Engineer: The target is a protein adenylyltransferase from Actinomycetes.

Target sequence: MPGTQVLRNLFGITDSEELHDSERAVVYFRMMEFCARPLEGNFDYAHFRAIHHMLFQDVYEWAGQERTAPTGQFMVKDGHAYYPAGPELRKRAEALFAGLRRDDFFRGLAIEDFVPKLAELWGELNVVHSFREGNTRTQWMFFKALVEHAGHSLDIHRTEKDAEYRARFIAARYHSQDTGDNSQLATVLREVIS

Starting binder sequence: MKSISEAVELLAELFERAKQGEASPEEFREVFESLDVEELIEVFRRGSEEYPNFPLVFLFYFPFYSPFALSDDDGFDDDDRDAEWVDR

Predicted complex (target, then binder):
């Protein structure tokens, strides 16, 4: 039973904002656990989904599972379009991860070549939008592990400490999604990669 | 300040008592206040290894005592739960 149901059943907590705040706390500590001892894997789609399970296993019954809706049409959220659930989503995700494997996980690239490739993959994976919730937090944990595997370092705390940076990251990722131009995302990622 | 082992044991015990209606949020808050963030991360890690469902102890951290109450957005949550799901 996920943590939100535990709160409802055992402690009588039914307020949606209070349940959401509790979700953030548990997931934060799972994120810190991941940072200290990353979940090992092959940097494939299964690994990406397993990271989501690790982060959200305490709060959602569907942790690690692809979203199941909408099918046959784009999912539109705040004016931005994401892949239809089902075969289209899975096929696109598998293709992105196959490409990552073919590129040898971006290992051996100087930072000037690494960051643009990272930005392209990040933007495309965000448009896939595999999960009902927690896509952004799962992306950051997966890419932290990938960046480190490639020999670089990703500062995962900048977005929580710097509201202006956070807004720029969000805007840059939307720009990539809406236009296919990943240069803004590469710029903001370069600021937190060393 | 409590040691990591002491905090793990006490929180596990408090959680069991809470399931029986025999513990208060204040008791959890007192333990959480005695530890800094790095200690809490270690408590989380070790407790999770030793006790089933230990991560759920931290559901009491956020609503009652969290310097980590990242706003309603935790910095990355642009994919929020507002999305409409017809087939849920």
């Amino acid at each position: 039973m996920p943590g939100t149901q535990v709160l409802r059943n055992l402690f009588g907590i039914t307020d949606s904002e209070e349940l959401h705040d509790s979700e953030r706390a548990v997931v934060y500590f799972r994120m810190m656990e991941f940072c200290a001892r990353p979940l090992e894997g092959n940097f494939d789609y299964a690994h990406f989904r397993a990271i989501h399970h690790m982060l959200f296993q305490d709060v959602y019954e569907w942790a690690g599972q692809e979203r199941t809706a909408p099918t046959g049409q784009f999912m539109v959220k705040d004016g931005h379009a994401y892949y239809p659930a089902g075969p289209e989503l899975r096929k696109r995700a598998e293709a992105l991860f196959a490409g990552l494997r073919r590129d040898d996980f971006f290992r051996g690239l100087a930072i000037e070549d690494f960051v643009p490739k990272l930005a392209e993959l990040w933007g495309e994976l965000n448009v896939v939008h595999s999960f009902r919730e927690g896509n952004t937090r799962t992306q950051w944990m997966f890419f932290k592990a990938l960046v480190e595997h490639a020999g670089h370092s990703l500062d995962i705390h900048r977005t929580e400490k710097d509201a202006e940076y956070r807004a720029r990251f969000i805007a840059a990722r939307y720009h990539s999604q809406d236009t296919g131009d990943n240069s803004q995302l590469a710029t903001v990622l370069r600021e937190v990669i060393s | 300040m409590k040691s990591i082992s002491e905090a793990v044991e006490l929180l596990a015990e408090l959680f069991e008592r809470a399931k029986q209606g025999e513990a208060s949020p204040e008791e959890f808050r007192e333990v959480f206040e005695s530890l800094d963030v790095e200690e809490l991360i270690e408590v989380f890690r070790r407790g999770s290894e030793e006790y089933p469902n230990f991560p759920l102890v931290f559901l009491f951290y956020f609503p009652f005592y969290s310097p980590f109450a990242l706003s309603d957005d935790d910095g990355f949550d642009d994919d929020d739960r507002d999305a409409e799901w017809v087939d849920r």

Analyst: Every structure and binding outcome here comes from computational prediction, not measurement.

Engineer: The first round gives the binder isoleucine in place of Lys19 in helix 1 and Glu49 in helix 3, glycine in place of Pro63 in helix 4, and histidine in place of loop residue Arg81. What happens?

Analyst: Predicted binding is weaker. Neither this variant nor the start has a reliable placement on the target, so no contacts explain the decline. The start remains the current lead.

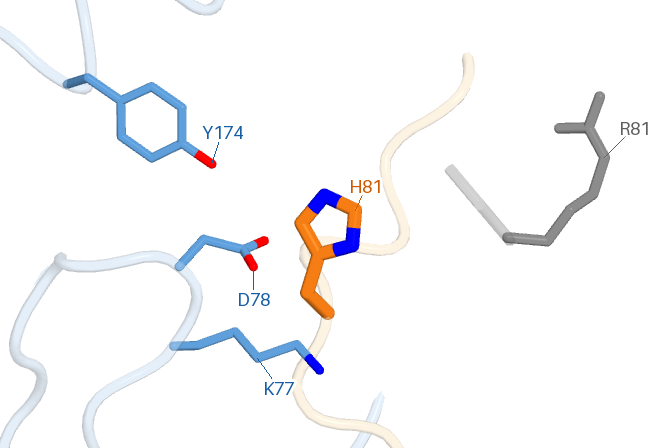
Histidine in place of binder Arg81, with target Lys77, Asp78 and Tyr174; close-ups show old side chains in gray, new ones in orange and target residues in blue. Here and below, any dashes link polar atoms that lie close in one sampled model; some don't hold up in repeat predictions, and the text doesn't count them.

Engineer: What about asparagine in place of the binder's loop residue Asp74?

Analyst: It underperforms in silico. The replacement removes a negative charge while keeping a similar shape, but the binder's position stays uncertain, and so does the cause.

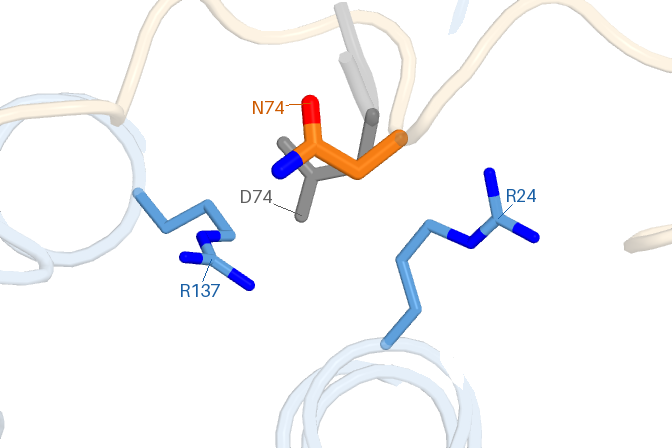
Asparagine in place of binder Asp74, with target Arg24 and Arg137.

Engineer: And leucine in place of Phe60, in the binder's helix 4?

Analyst: That is predicted to be harmful. An aromatic ring gives way to a smaller hydrophobic side chain, again with no dependable interface to interpret.

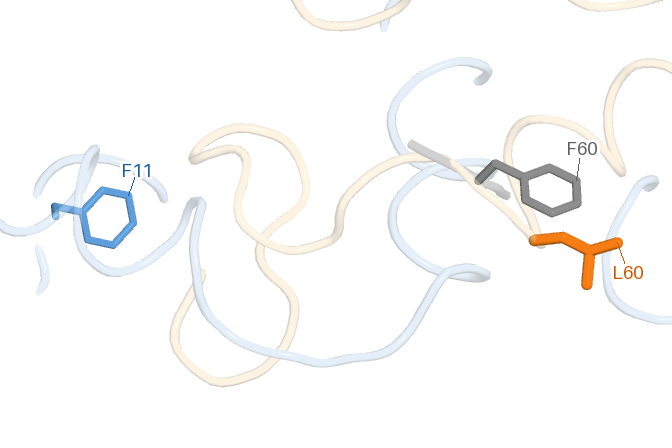
Leucine in place of binder Phe60, with target Phe11.

Engineer: How does leucine in place of binder Asp74 fare?

Analyst: It is predicted to be deleterious. Both uncharged replacements here fall behind aspartate, so the charge may matter, though no trustworthy contacts support that inference.

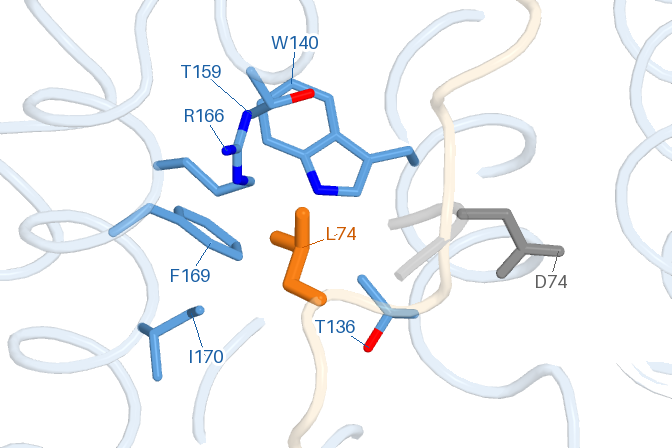
Leucine in place of binder Asp74, with target Thr136, Trp140, Thr159, Arg166, Phe169 and Ile170.

Engineer: What does lysine in place of Pro55, in the binder's helix 4, do?

Analyst: Predicted binding is stronger, and this becomes the current lead. The binder now takes a definite position, with Lys55 near target Arg30. Two positive charges should repel, so that contact doesn't explain the gain. Removing proline might change how the helix forms.

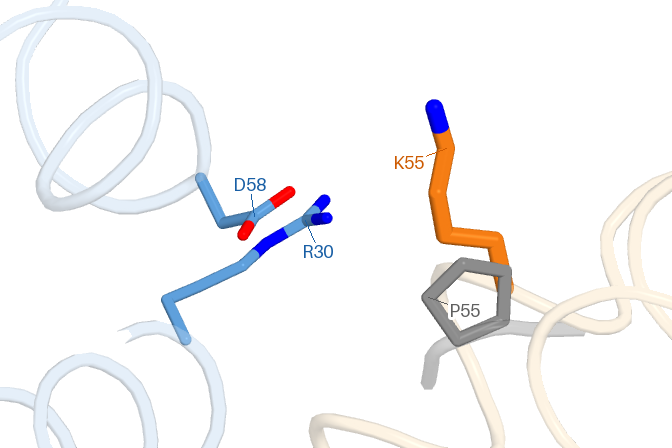
Lysine in place of binder Pro55, with target Arg30 and Asp58.

Engineer: What about lysine in place of Pro63, in the same helix?

Analyst: This one underperforms in silico. In the current lead, Pro63 rests against target Ala25, and with lysine the binder has no reliable placement. A compact, nonpolar ring probably suits that small surface better than a long, charged chain.

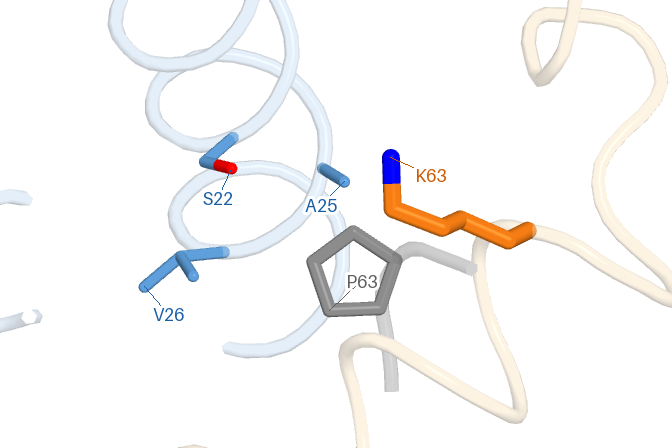
Lysine in place of binder Pro63, with target Ser22, Ala25 and Val26.

Engineer: Next the binder takes leucine in place of Phe58 in helix 4, methionine in place of Leu70 and glutamate in place of Asp79 in the loop, and tryptophan in place of Asp87 in helix 5. The result?

Analyst: The set is predicted to be harmful and is dropped. Beforehand, Phe58 lies against target Phe29, Leu70 against target Tyr28, Asp79 forms a salt bridge with target Lys77, and Asp87 grazes target Ala69. Afterwards the arrangement is uncertain. Losing the aromatic pairing could contribute, but no replacement is isolated.

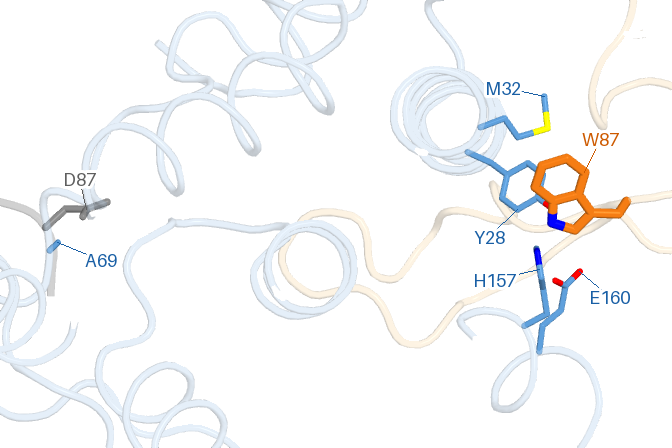
Tryptophan in place of binder Asp87, with target Tyr28, Met32, Ala69, His157 and Glu160.

Engineer: What about methionine in place of Leu56 and phenylalanine in place of Leu59 in the binder's helix 4, with proline in place of Leu70 and phenylalanine in place of Asp78 in its loop?

Analyst: This outperforms the current lead in silico, and all four carry forward. Met56 packs against target Phe11, which leucine only brushes. Phe59 keeps leucine's contacts with target Val26, Phe29 and Asp58, while Pro70 adds target Ala25 to the contact with Tyr28.

Binder Asp78 has hydrogen bonds to the target backbone from Asn135 to Arg137 and a salt bridge with Arg137, but also sits near negatively charged Glu133. Phe78 instead lies against target Thr136, Arg166 and Ile170. The binder shifts, bringing its Leu40 onto target Phe29 and its Lys55 onto target Asp58, while its Phe76 and Asp77 lose contacts. Better hydrophobic packing may explain the gain, but no single replacement can take the credit.

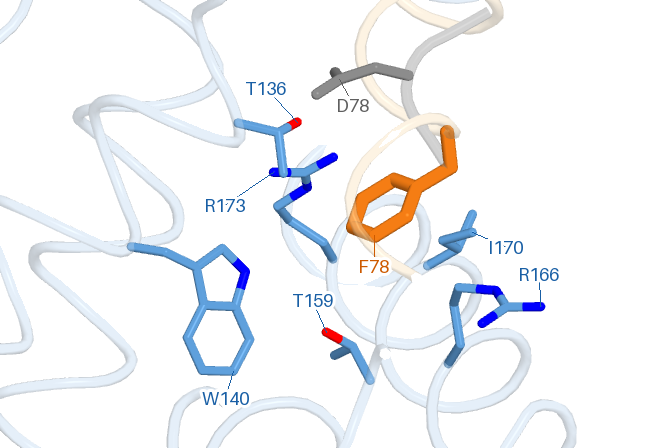
Phenylalanine in place of binder Asp78, with target Thr136, Trp140, Thr159, Arg166, Ile170 and Arg173.

Engineer: And tyrosine in place of Leu40, in the binder's helix 3?

Analyst: Predicted binding is weaker. Leucine sits against target Phe29, whereas tyrosine only skims Phe29 and Met32. Binder Ile41 gains a contact with target Arg37, but binder Lys55 loses its packing on target Asp58. The larger, more polar side chain seems to fit less well.

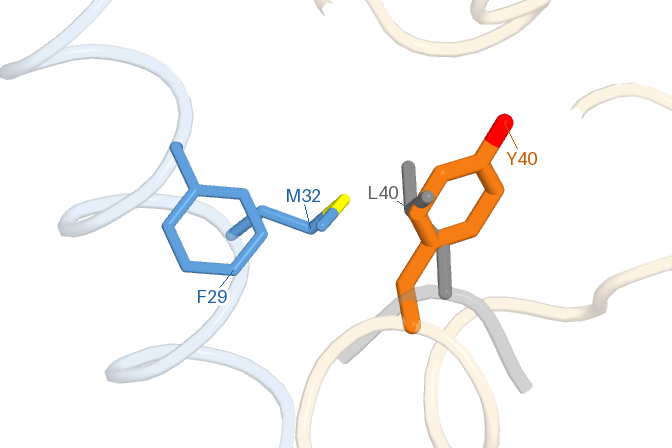
Tyrosine in place of binder Leu40, with target Phe29 and Met32.

Engineer: How about alanine in place of Val37, also in that helix?

Analyst: It is predicted to be neutral, so valine stays. Alanine hardly reaches target Met32, which valine packs against. Binder Ile41 picks up Met32, possibly compensating.

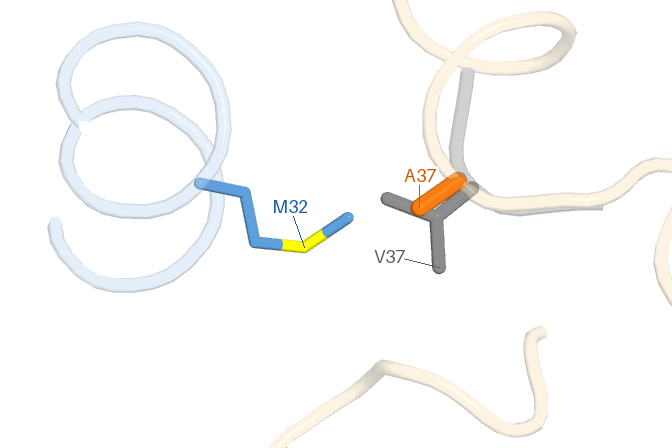
Alanine in place of binder Val37, with target Met32.

Engineer: In the binder's helix 4, what follows from tyrosine in place of Phe58, methionine in place of Phe60, asparagine in place of Phe64 and glutamine in place of Tyr65?

Analyst: Predicted binding is much weaker, and the placement becomes unreliable. In the current lead, Phe58 meets target Phe29, and Phe60 meets target Val6 and Leu10. Phe64 and Tyr65 have no consistent target partner, so they might support the binder's own fold. Which replacement does the damage is unclear.

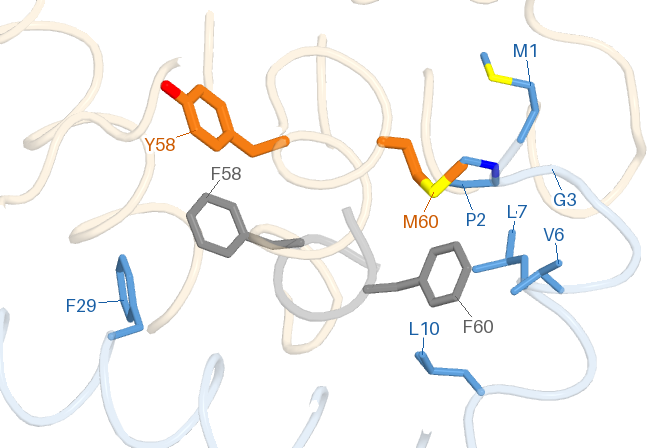
Methionine in place of binder Phe60 and tyrosine in place of binder Phe58, with target Met1, Pro2, Gly3, Val6, Leu7, Leu10 and Phe29.

Engineer: What about tyrosine in place of Phe44, in the binder's helix 3?

Analyst: That is predicted to be highly deleterious. Phe44 nestles against target Phe29 and Arg30, and adding just a hydroxyl leaves no dependable binding arrangement. The site may lack room or a hydrogen-bond partner for it.

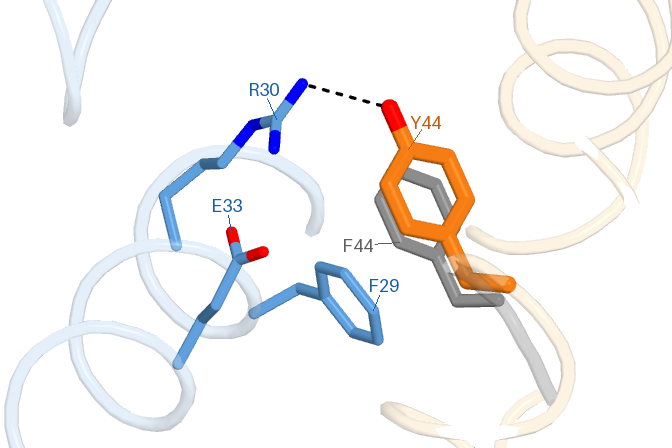
Tyrosine in place of binder Phe44, with target Phe29, Arg30 and Glu33.

Engineer: Suppose the binder has phenylalanine in place of Leu40, alanine in place of Phe44, arginine in place of Lys55 and glutamate in place of Asp74?

Analyst: It underperforms badly in silico, with no settled position. The replacements disturb two contacts with target Phe29, from Leu40 and Phe44, as well as Lys55's salt bridge to target Asp58 and Asp74's packing on target Arg24 and Tyr28. Both charges are conserved, which makes the altered hydrophobic packing a plausible but unproven cause.

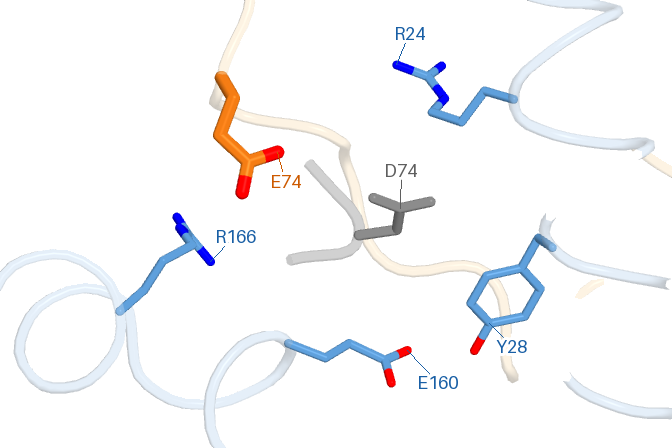
Glutamate in place of binder Asp74, with target Arg24, Tyr28, Glu160 and Arg166.

Engineer: And histidine in place of Phe44, valine in place of Met56, leucine in place of Tyr61 in helix 4, and phenylalanine in place of Asp73 in the binder's loop?

Analyst: Together they are predicted to be harmful, so the current lead stands. His44 keeps target Phe29 but loses Arg30, and Val56 trades target Phe11 for Met1. Leu61 reaches target Leu7 and Phe11, where tyrosine has no steady contact. Phe73 exchanges a salt bridge with target Arg166 for packing on Arg24, Ala25 and Tyr28. The binder shifts, and its Leu40 leaves target Phe29. The new packing apparently fails to offset the losses.

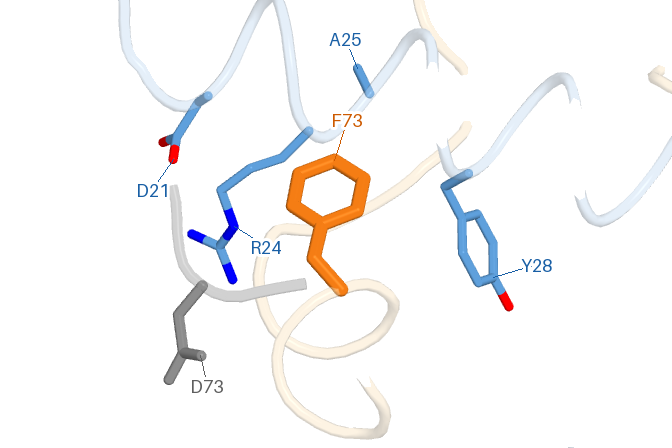
Phenylalanine in place of binder Asp73, with target Asp21, Arg24, Ala25 and Tyr28.

Engineer: What does glutamine in place of the binder's loop residue Asp72 do?

Analyst: Predicted binding is much stronger, and the replacement is kept. Asp72 has a backbone hydrogen bond to target Arg24, while Gln72 only brushes Asp21 and Arg24, so its own contacts don't explain the gain. Binder Asp74 takes over that hydrogen bond and forms a salt bridge with target Lys161, and binder Gly75 bonds backbone to backbone with target Glu160. Binder Asp73 loses its bridge to target Arg166. Removing one charge may let this acidic loop settle more favorably.

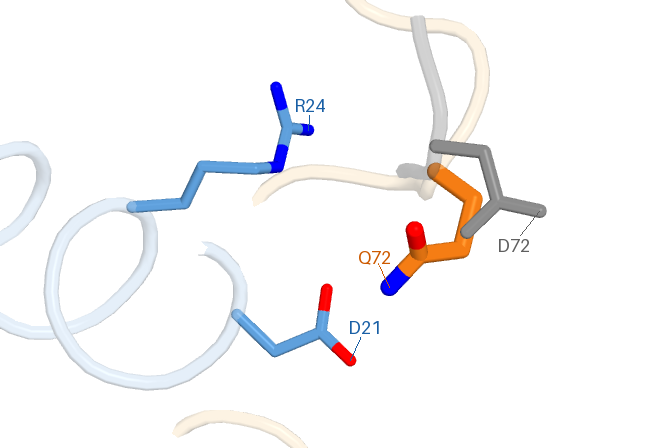
Glutamine in place of binder Asp72, with target Asp21 and Arg24.

Engineer: Which design is best overall?

Analyst: That one, with far stronger predicted binding than the start and a confidently modelled interface. It carries Lys55, Met56, Phe59, Pro70, Gln72 and Phe78.

Final binder sequence: MKSISEAVELLAELFERAKQGEASPEEFREVFESLDVEELIEVFRRGSEEYPNFKMVFFFYFPFYSPFAPSQDDGFDFDDRDAEWVDR

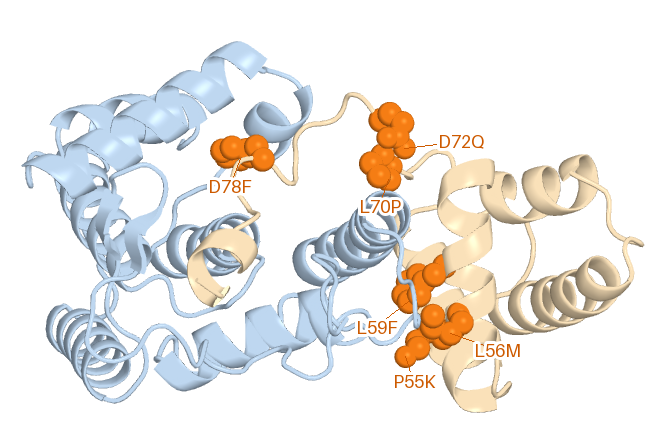
The whole final complex, with the target pale blue, the binder pale orange and side chains that differ from the start as orange spheres.

Engineer: What does this target want from a binder?

Analyst: The predictions favor a hydrophobic cluster around target Phe29, supplied by binder Leu40, Phe44, Phe58, Phe59 and Phe62, with compact Pro63 against target Ala25 and Met56 against target Phe11. In the binder's loop, they favor aromatic Phe76 against target Tyr28 and Met31, and Phe78 against target Phe169 and Ile170.

Charge pairs complete the modelled interface. Binder Asp74, Asp77, Asp79, Asp80, Asp82 and Asp87 meet target lysines and arginines, and Asp80 also bonds to the target backbone from Asn135 to Arg137. Binder Glu38 and Glu42 pair with target Arg37, binder Arg45 with target Glu33, and binder Lys55 with target Asp58. Many of these positions are never varied alone.

On the binder, the predictions favor neutral glutamine over aspartate at 72 and tolerate alanine at 37. They argue against proline at 55, lysine at 63, and tyrosine at 40 or especially 44.